Side-chain replacements in a nanobody against bacterial poly(A) polymerase

The target, bacterial poly(A) polymerase (possibly a single domain of it): MMRVKINLDTMTDINDFVKIMAGYDGNVYLTDKDRAFVVSAKSMLGAIYSMEWGEVWCESDKDIYHLIAPFVAQE

The starting nanobody, numbered sequentially along the chain: EVQLVESGGGVVQPGGSLRLSCVASRILLSLYIIAWYRQTPGNQRDWLATIKGGGKTFYADSVKGRFTVSRDNAKNTVYLQMNSLRPEDTALYYCRDLRNNYWGQGTLVTVSS

All structures and effects on binding described here were estimated by modelling, and none has been tested experimentally.

The first candidate carried L98V in the nanobody's CDR3, where Leu98 rested against the target's Ile20. Predicted recognition of the target was poorer than in the starting design, which remained the reference. Val98 still reached Ile20, and the binder's Lys52 gained a hydrogen bond to the backbone of the target's Pro70. The contacts did not explain the loss, though the shorter valine may have filled the space less well.

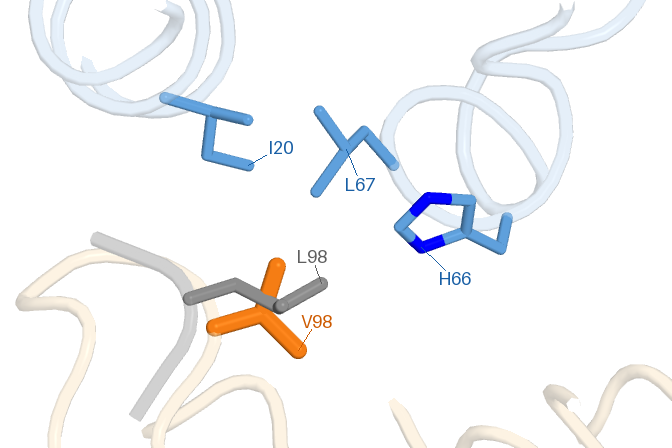
L98V near the target's Ile20, His66 and Leu67, with the old side chain gray, the new one orange and target residues blue. Dashes in these pictures mark polar contacts in a single prediction; the text follows the consensus of the predictions, so the two can differ.

The next candidate combined T50S and F58I in CDR2 with R96K and L98G in CDR3. On the target, Phe58 had covered Ala69 and Pro70, and Leu98 had met Ile20, while Thr50 grazed His66 and Pro70, and Arg96 grazed His66 and Leu67. The reference was predicted to be by far the better binder. The variant could not be placed reliably on the target, perhaps because it had given up so much nonpolar surface.

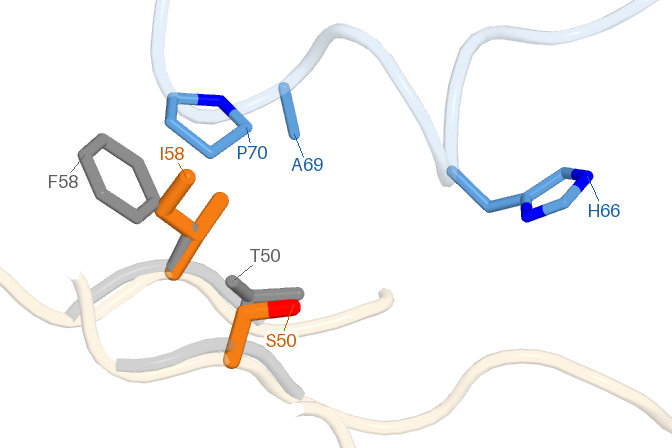
F58I and T50S overlaid on the earlier pose, near the target's His66, Ala69 and Pro70.

F58L alone exchanged the ring lying over the target's Ala69 and Pro70 for an aliphatic group. It was expected to lower affinity sharply, and no dependable binding mode emerged. Aromatic rings stack well on proline, and a branched leucine probably suited that surface badly despite being hydrophobic.

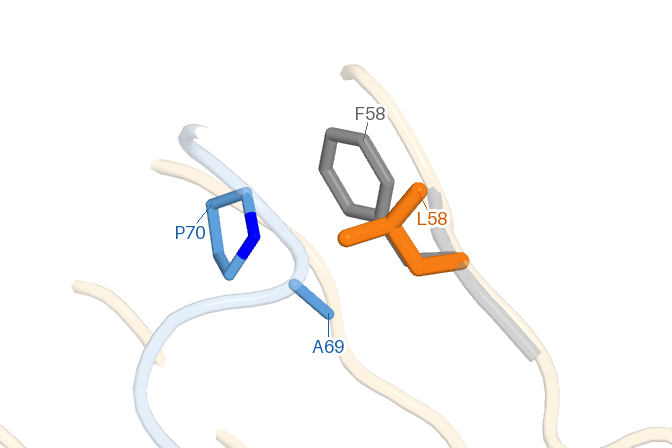
F58L overlaid on the earlier pose, beside the target's Ala69 and Pro70.

I33T, K52R, T57E and L98M came together. Ile33, in CDR1, had leaned on the target's Asp16, and Lys52, in CDR2, had formed a salt bridge with its Asp13 and touched its Pro70. Thr57 had no lasting contact, and Leu98 lay against the target's Ile20. The set made for a much worse predicted binder. With its position on the target uncertain, no single replacement could be blamed.

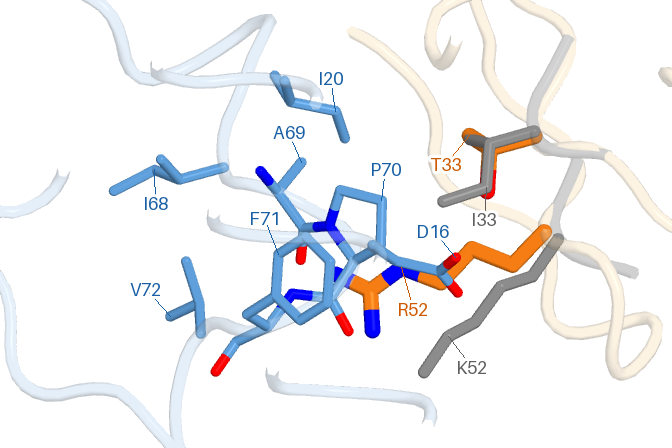
K52R and I33T overlaid on the earlier pose, with the target's Asp16, Ile20 and Ile68 through Val72.

Another candidate joined I33Y, F58M, L98A and R99K. The first three altered the residues facing the target's Asp16, Ala69–Pro70 and Ile20, respectively. Arg99, in CDR3, had paired with the target's Asp16 and lain against both it and the like-charged Lys19. Modelled recognition was far poorer than in the reference. No convincing complex formed, possibly because so much of the packing changed at once.

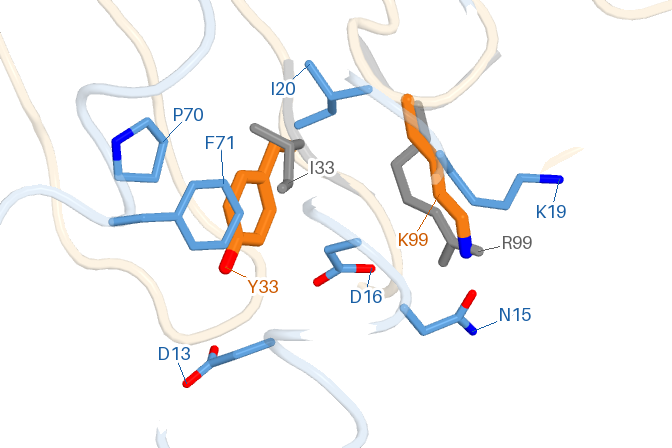
I33Y and R99K overlaid on the earlier pose, with target residues including Asp16, Lys19 and Ile20.

I33M put a longer, flexible side chain where Ile33 had touched the target's Asp16. Applied to this binder, it was predicted to be detrimental. Met33 kept that contact and also reached the target's Ile20, Pro70 and Phe71, while the binder's Arg99 no longer sat close to the charge of the target's Lys19. These apparent gains left the result unexplained, although ordering a flexible methionine may have carried a cost.

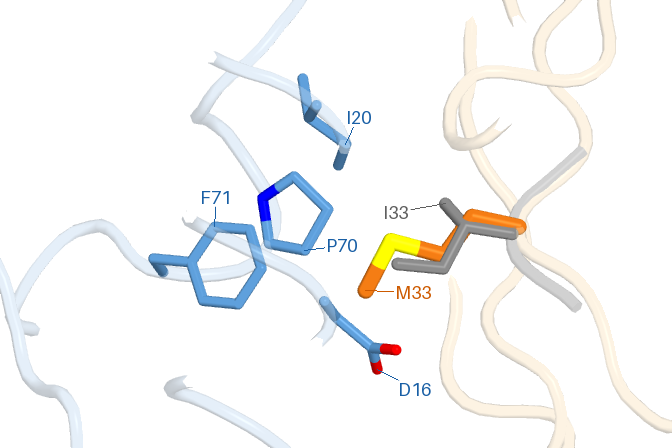
I33M among the target's Asp16, Ile20, Pro70 and Phe71.

L98F placed an aromatic ring where the leucine had met the target's Ile20. In this variant, computed recognition was much poorer, and the model offered no trustworthy pose. The rigid ring was plausibly too bulky for the space beside the target's helices.

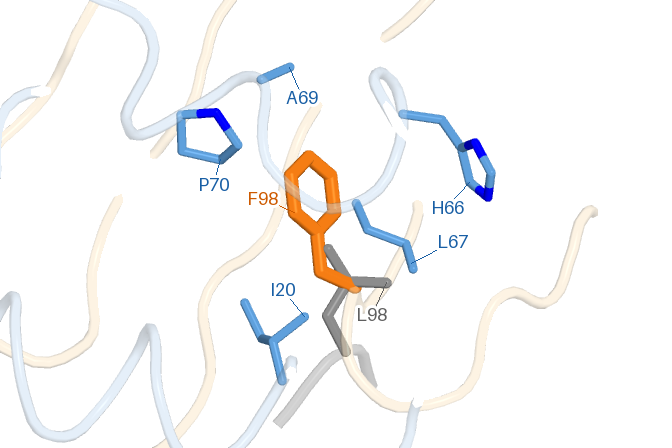
L98F with the target's Ile20, His66, Leu67, Ala69 and Pro70.

L98Y presented a hydroxyl-bearing ring to the same target residue, Ile20. The reference was predicted to remain much the stronger binder. Again the complex was poorly defined, suggesting that the trouble lay in the ring shape common to tyrosine and phenylalanine.

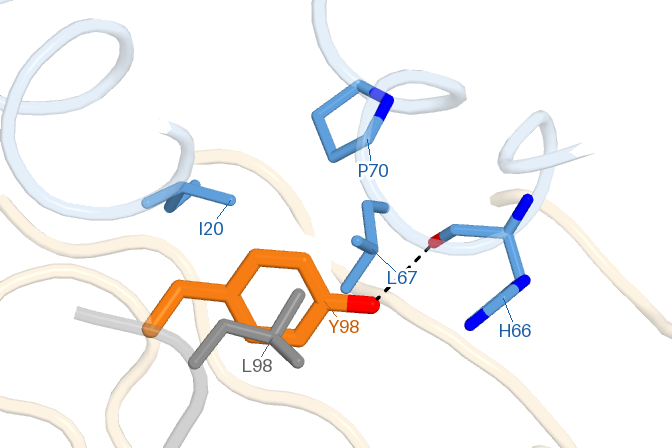
L98Y with the target's Ile20, His66, Leu67 and Pro70.

I33V, R96L, L98F and R99Q followed as a group. The original residues had touched, in order, the target's Asp16, the fringe of His66 and Leu67, Ile20, and Asp16 and Lys19. The combination was expected to reduce affinity severely, and it gave no reliable arrangement. L98F had done as much alone, so little could be learned about its companions.

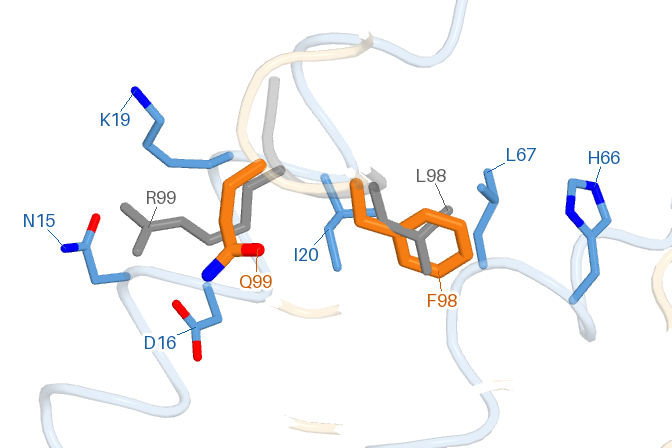
R99Q and L98F overlaid on the earlier pose, with the target's Asn15, Asp16, Lys19, Ile20, His66 and Leu67.

L98M, R99Q, N100L and N101K rewrote a stretch of CDR3. Leu98 had met the target's Ile20 and Arg99 its Asp16 and Lys19, while Asn100 had no steady partner and Asn101 only brushed its Gly23. Together they made for a worse binder in the model. Met98 touched the target's Ile20 and Leu67, Gln99 hydrogen-bonded to its Asp16, and Leu100 stayed unengaged. Lys101 met the target's Gly23 and hydrogen-bonded to its Lys19 backbone, and the binder's Thr50 and Lys52 gained contacts with the target's Pro70. Lost packing at position 99 may have outweighed these additions, but the effects could not be separated.

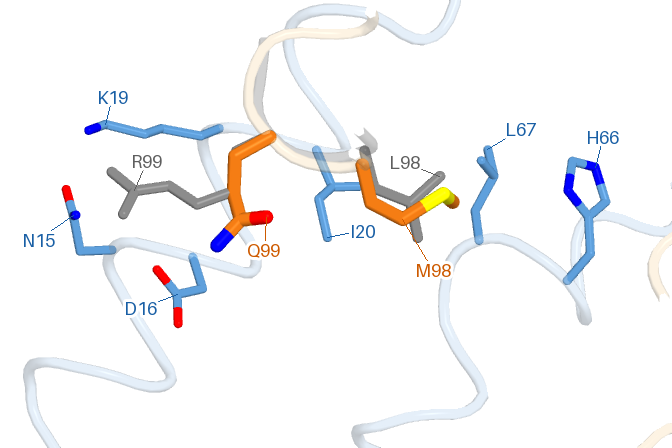
R99Q and L98M with the target's Asn15, Asp16, Lys19, Ile20, His66 and Leu67.

The next set was I33M, T50V, F58W and N100L. Ile33 had contacted the target's Asp16, Thr50 had skimmed its His66 and Pro70, Phe58 had covered its Ala69 and Pro70, and Asn100 had been free. Predicted recognition fell far below that of the reference, with no credible placement. I33M alone had cost less, so the other replacements probably contributed, perhaps through the bulk of tryptophan.

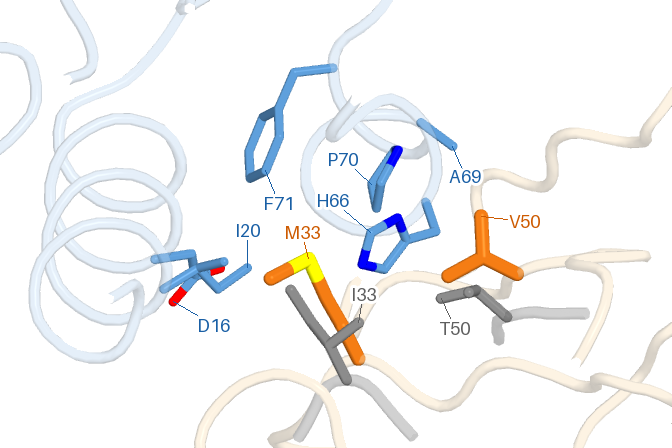
I33M and T50V with the target's Asp16, Ile20, His66, Ala69, Pro70 and Phe71.

N100Q lengthened a CDR3 side chain that had no persistent contact with the target. It was predicted to be about neutral for binding, and the reference was kept. Gln100 found no partner either, as seemed reasonable for one uncharged amide replacing another.

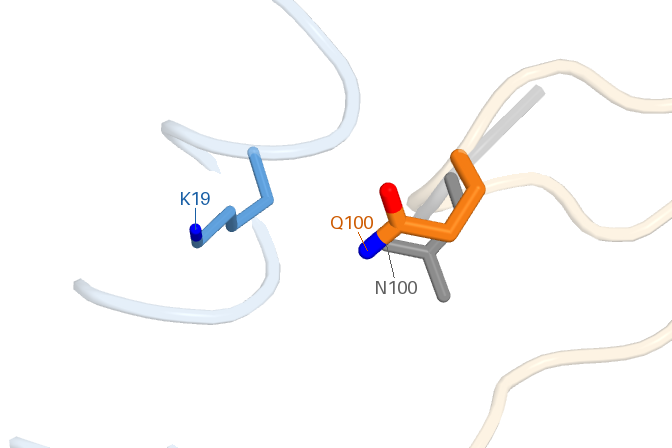
N100Q near the target's Lys19.

K52S shortened the lysine that paired with the target's Asp13 and touched its Pro70. Modelled recognition was far poorer, and the nanobody had no well-defined position. Serine offered neither the charge nor the reach for the salt bridge, which was probably an anchor.

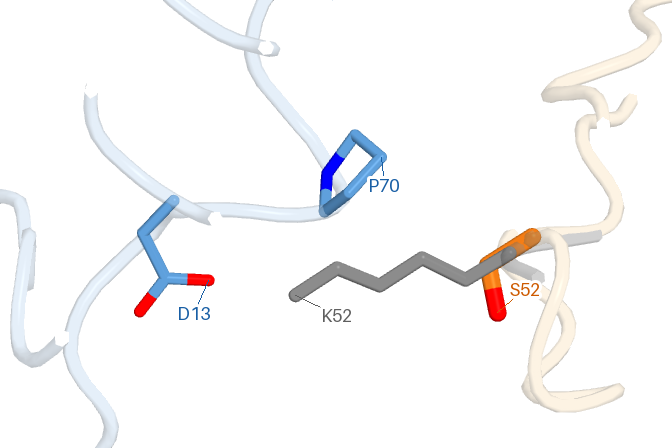
K52S with the target's Asp13 and Pro70.

K52W put a large ring system in place of that lysine, again by the target's Asp13 and Pro70. The reference was computed to be the better binder by a wide margin. This complex also failed to settle, suggesting that added nonpolar surface could not stand in for the charge pair.

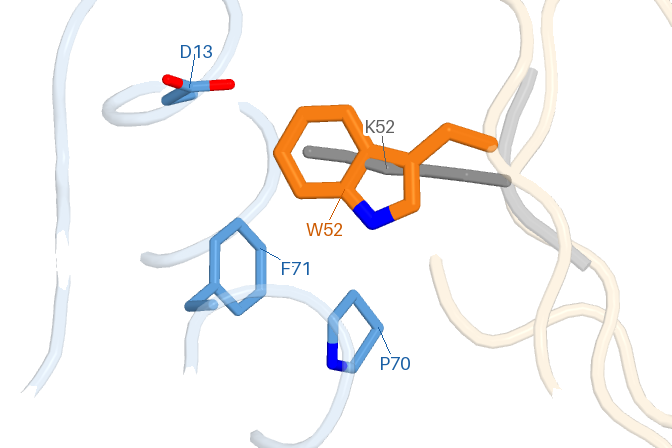
K52W with the target's Asp13, Pro70 and Phe71.

F58S removed the ring covering the target's Ala69 and Pro70. It was expected to lower affinity, though less drastically than F58L. Ser58 retained only the Ala69 contact, while the binder's Thr50 now lay against the target's Pro70. Losing the ring probably weakened the packing, but a small serine may have allowed an adjustment that leucine obstructed.

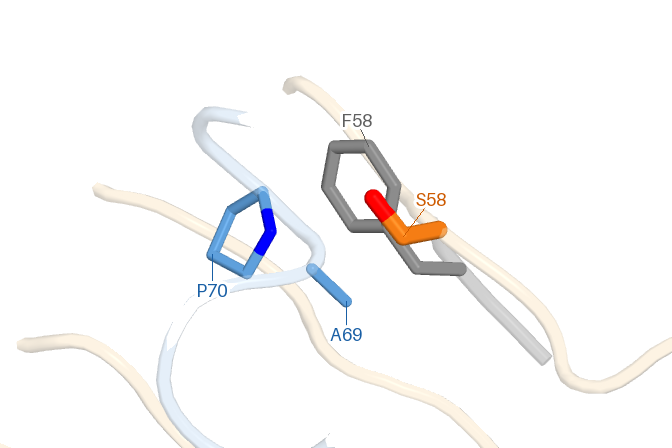
F58S beside the target's Ala69 and Pro70.

R99K kept the positive charge of the arginine that paired with the target's Asp16 and lay along its Lys19. It made for a worse predicted binder. Lys99 preserved the salt bridge and packing with Asp16 but lost touch with Lys19, hinting that the surface covered here mattered more than the charge.

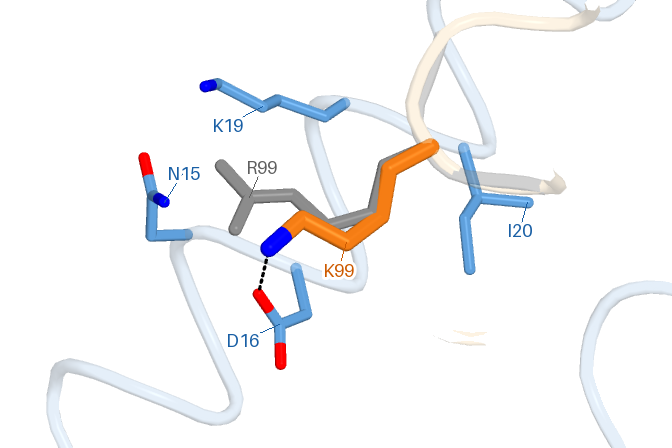
R99K with the target's Asn15, Asp16, Lys19 and Ile20.

R99L made that side chain nonpolar, giving up the salt bridge to the target's Asp16 and the like charge beside its Lys19. Predicted recognition improved over the reference, and this candidate took its place. Leu99 lay against the target's Asp16 and Lys19 and also reached its Ile20. Broader hydrophobic packing, without the repulsion, apparently more than repaid the lost ion pair.

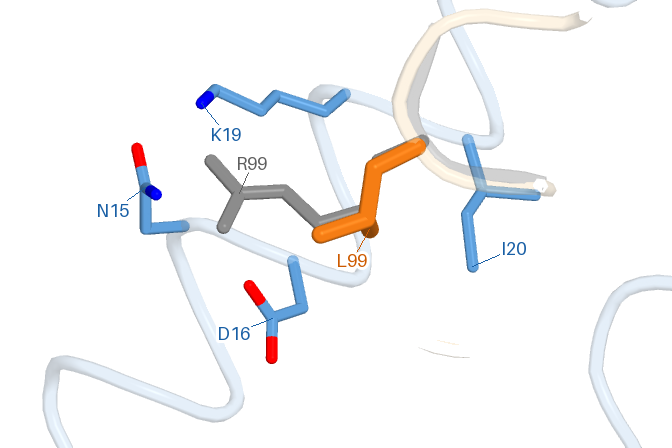
R99L with the target's Asn15, Asp16, Lys19 and Ile20.

With R99L in place, the next candidate added L28S and Y32R in CDR1, F58Y in CDR2 and N100D in CDR3. Only Phe58 had held steady contacts, with the target's Ala69 and Pro70. The set was predicted to benefit binding and became the reference. Tyr58 preserved those contacts, Asp100 formed a salt bridge with the target's Lys19, and the binder's Leu98 now also reached the target's Leu67. Ser28 made no contact, and Arg32 brought a like charge near the target's Lys19. The new salt bridge was a plausible source of the gain, but none of these replacements was tested alone.

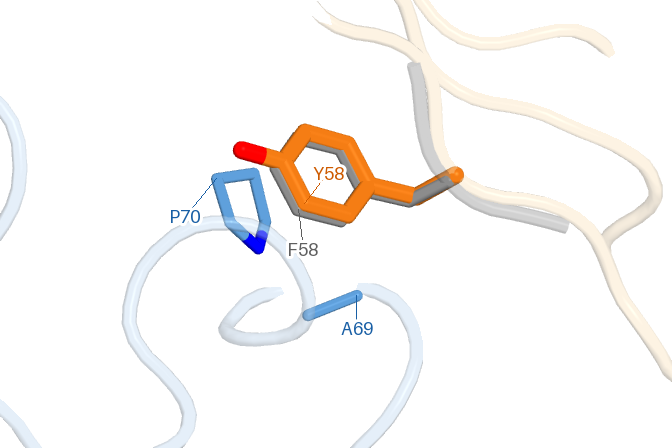
F58Y against the target's Ala69 and Pro70.

That candidate, carrying L28S, Y32R, F58Y, R99L and N100D, was the best overall, with a confidently modelled interface and far better predicted binding than the start.

Its sequence was: EVQLVESGGGVVQPGGSLRLSCVASRISLSLRIIAWYRQTPGNQRDWLATIKGGGKTYYADSVKGRFTVSRDNAKNTVYLQMNSLRPEDTALYYCRDLLDNYWGQGTLVTVSS

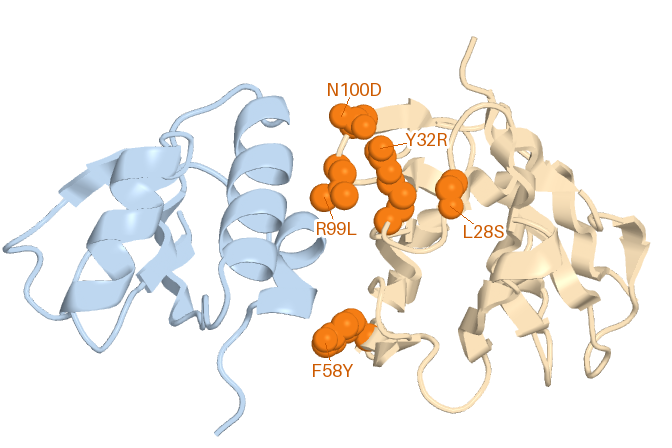
The final complex, with the target pale blue, the binder pale orange and side chains differing from the start as orange spheres.

The predictions favored a binder that packed closely against the target's helices and met the nearby charges. In CDR3, that meant leucine at 98 against the target's Ile20 and Leu67, and leucine at 99 against its Asp16 and Ile20. Aspartate at 100 suited the target's Lys19, though its own contribution was not isolated. In CDR2, the models preferred lysine at 52 for the target's Asp13, and phenylalanine or tyrosine at 58 over its Ala69 and Pro70. Ile33 in CDR1 was best left against the target's Asp16. The framework residues Tyr37, hydrogen-bonded to the target's His66, and Trp47, against its Tyr65, His66 and Ala69, completed the interface and were never varied.

The predictions argued against rings or a shorter side chain at binder position 98, methionine at 33, lysine at 99, and removing the charge at 52 or the ring at 58. More contacts did not by themselves mean better predicted binding, and at position 99 a well-fitted nonpolar side chain was favored over a salt bridge.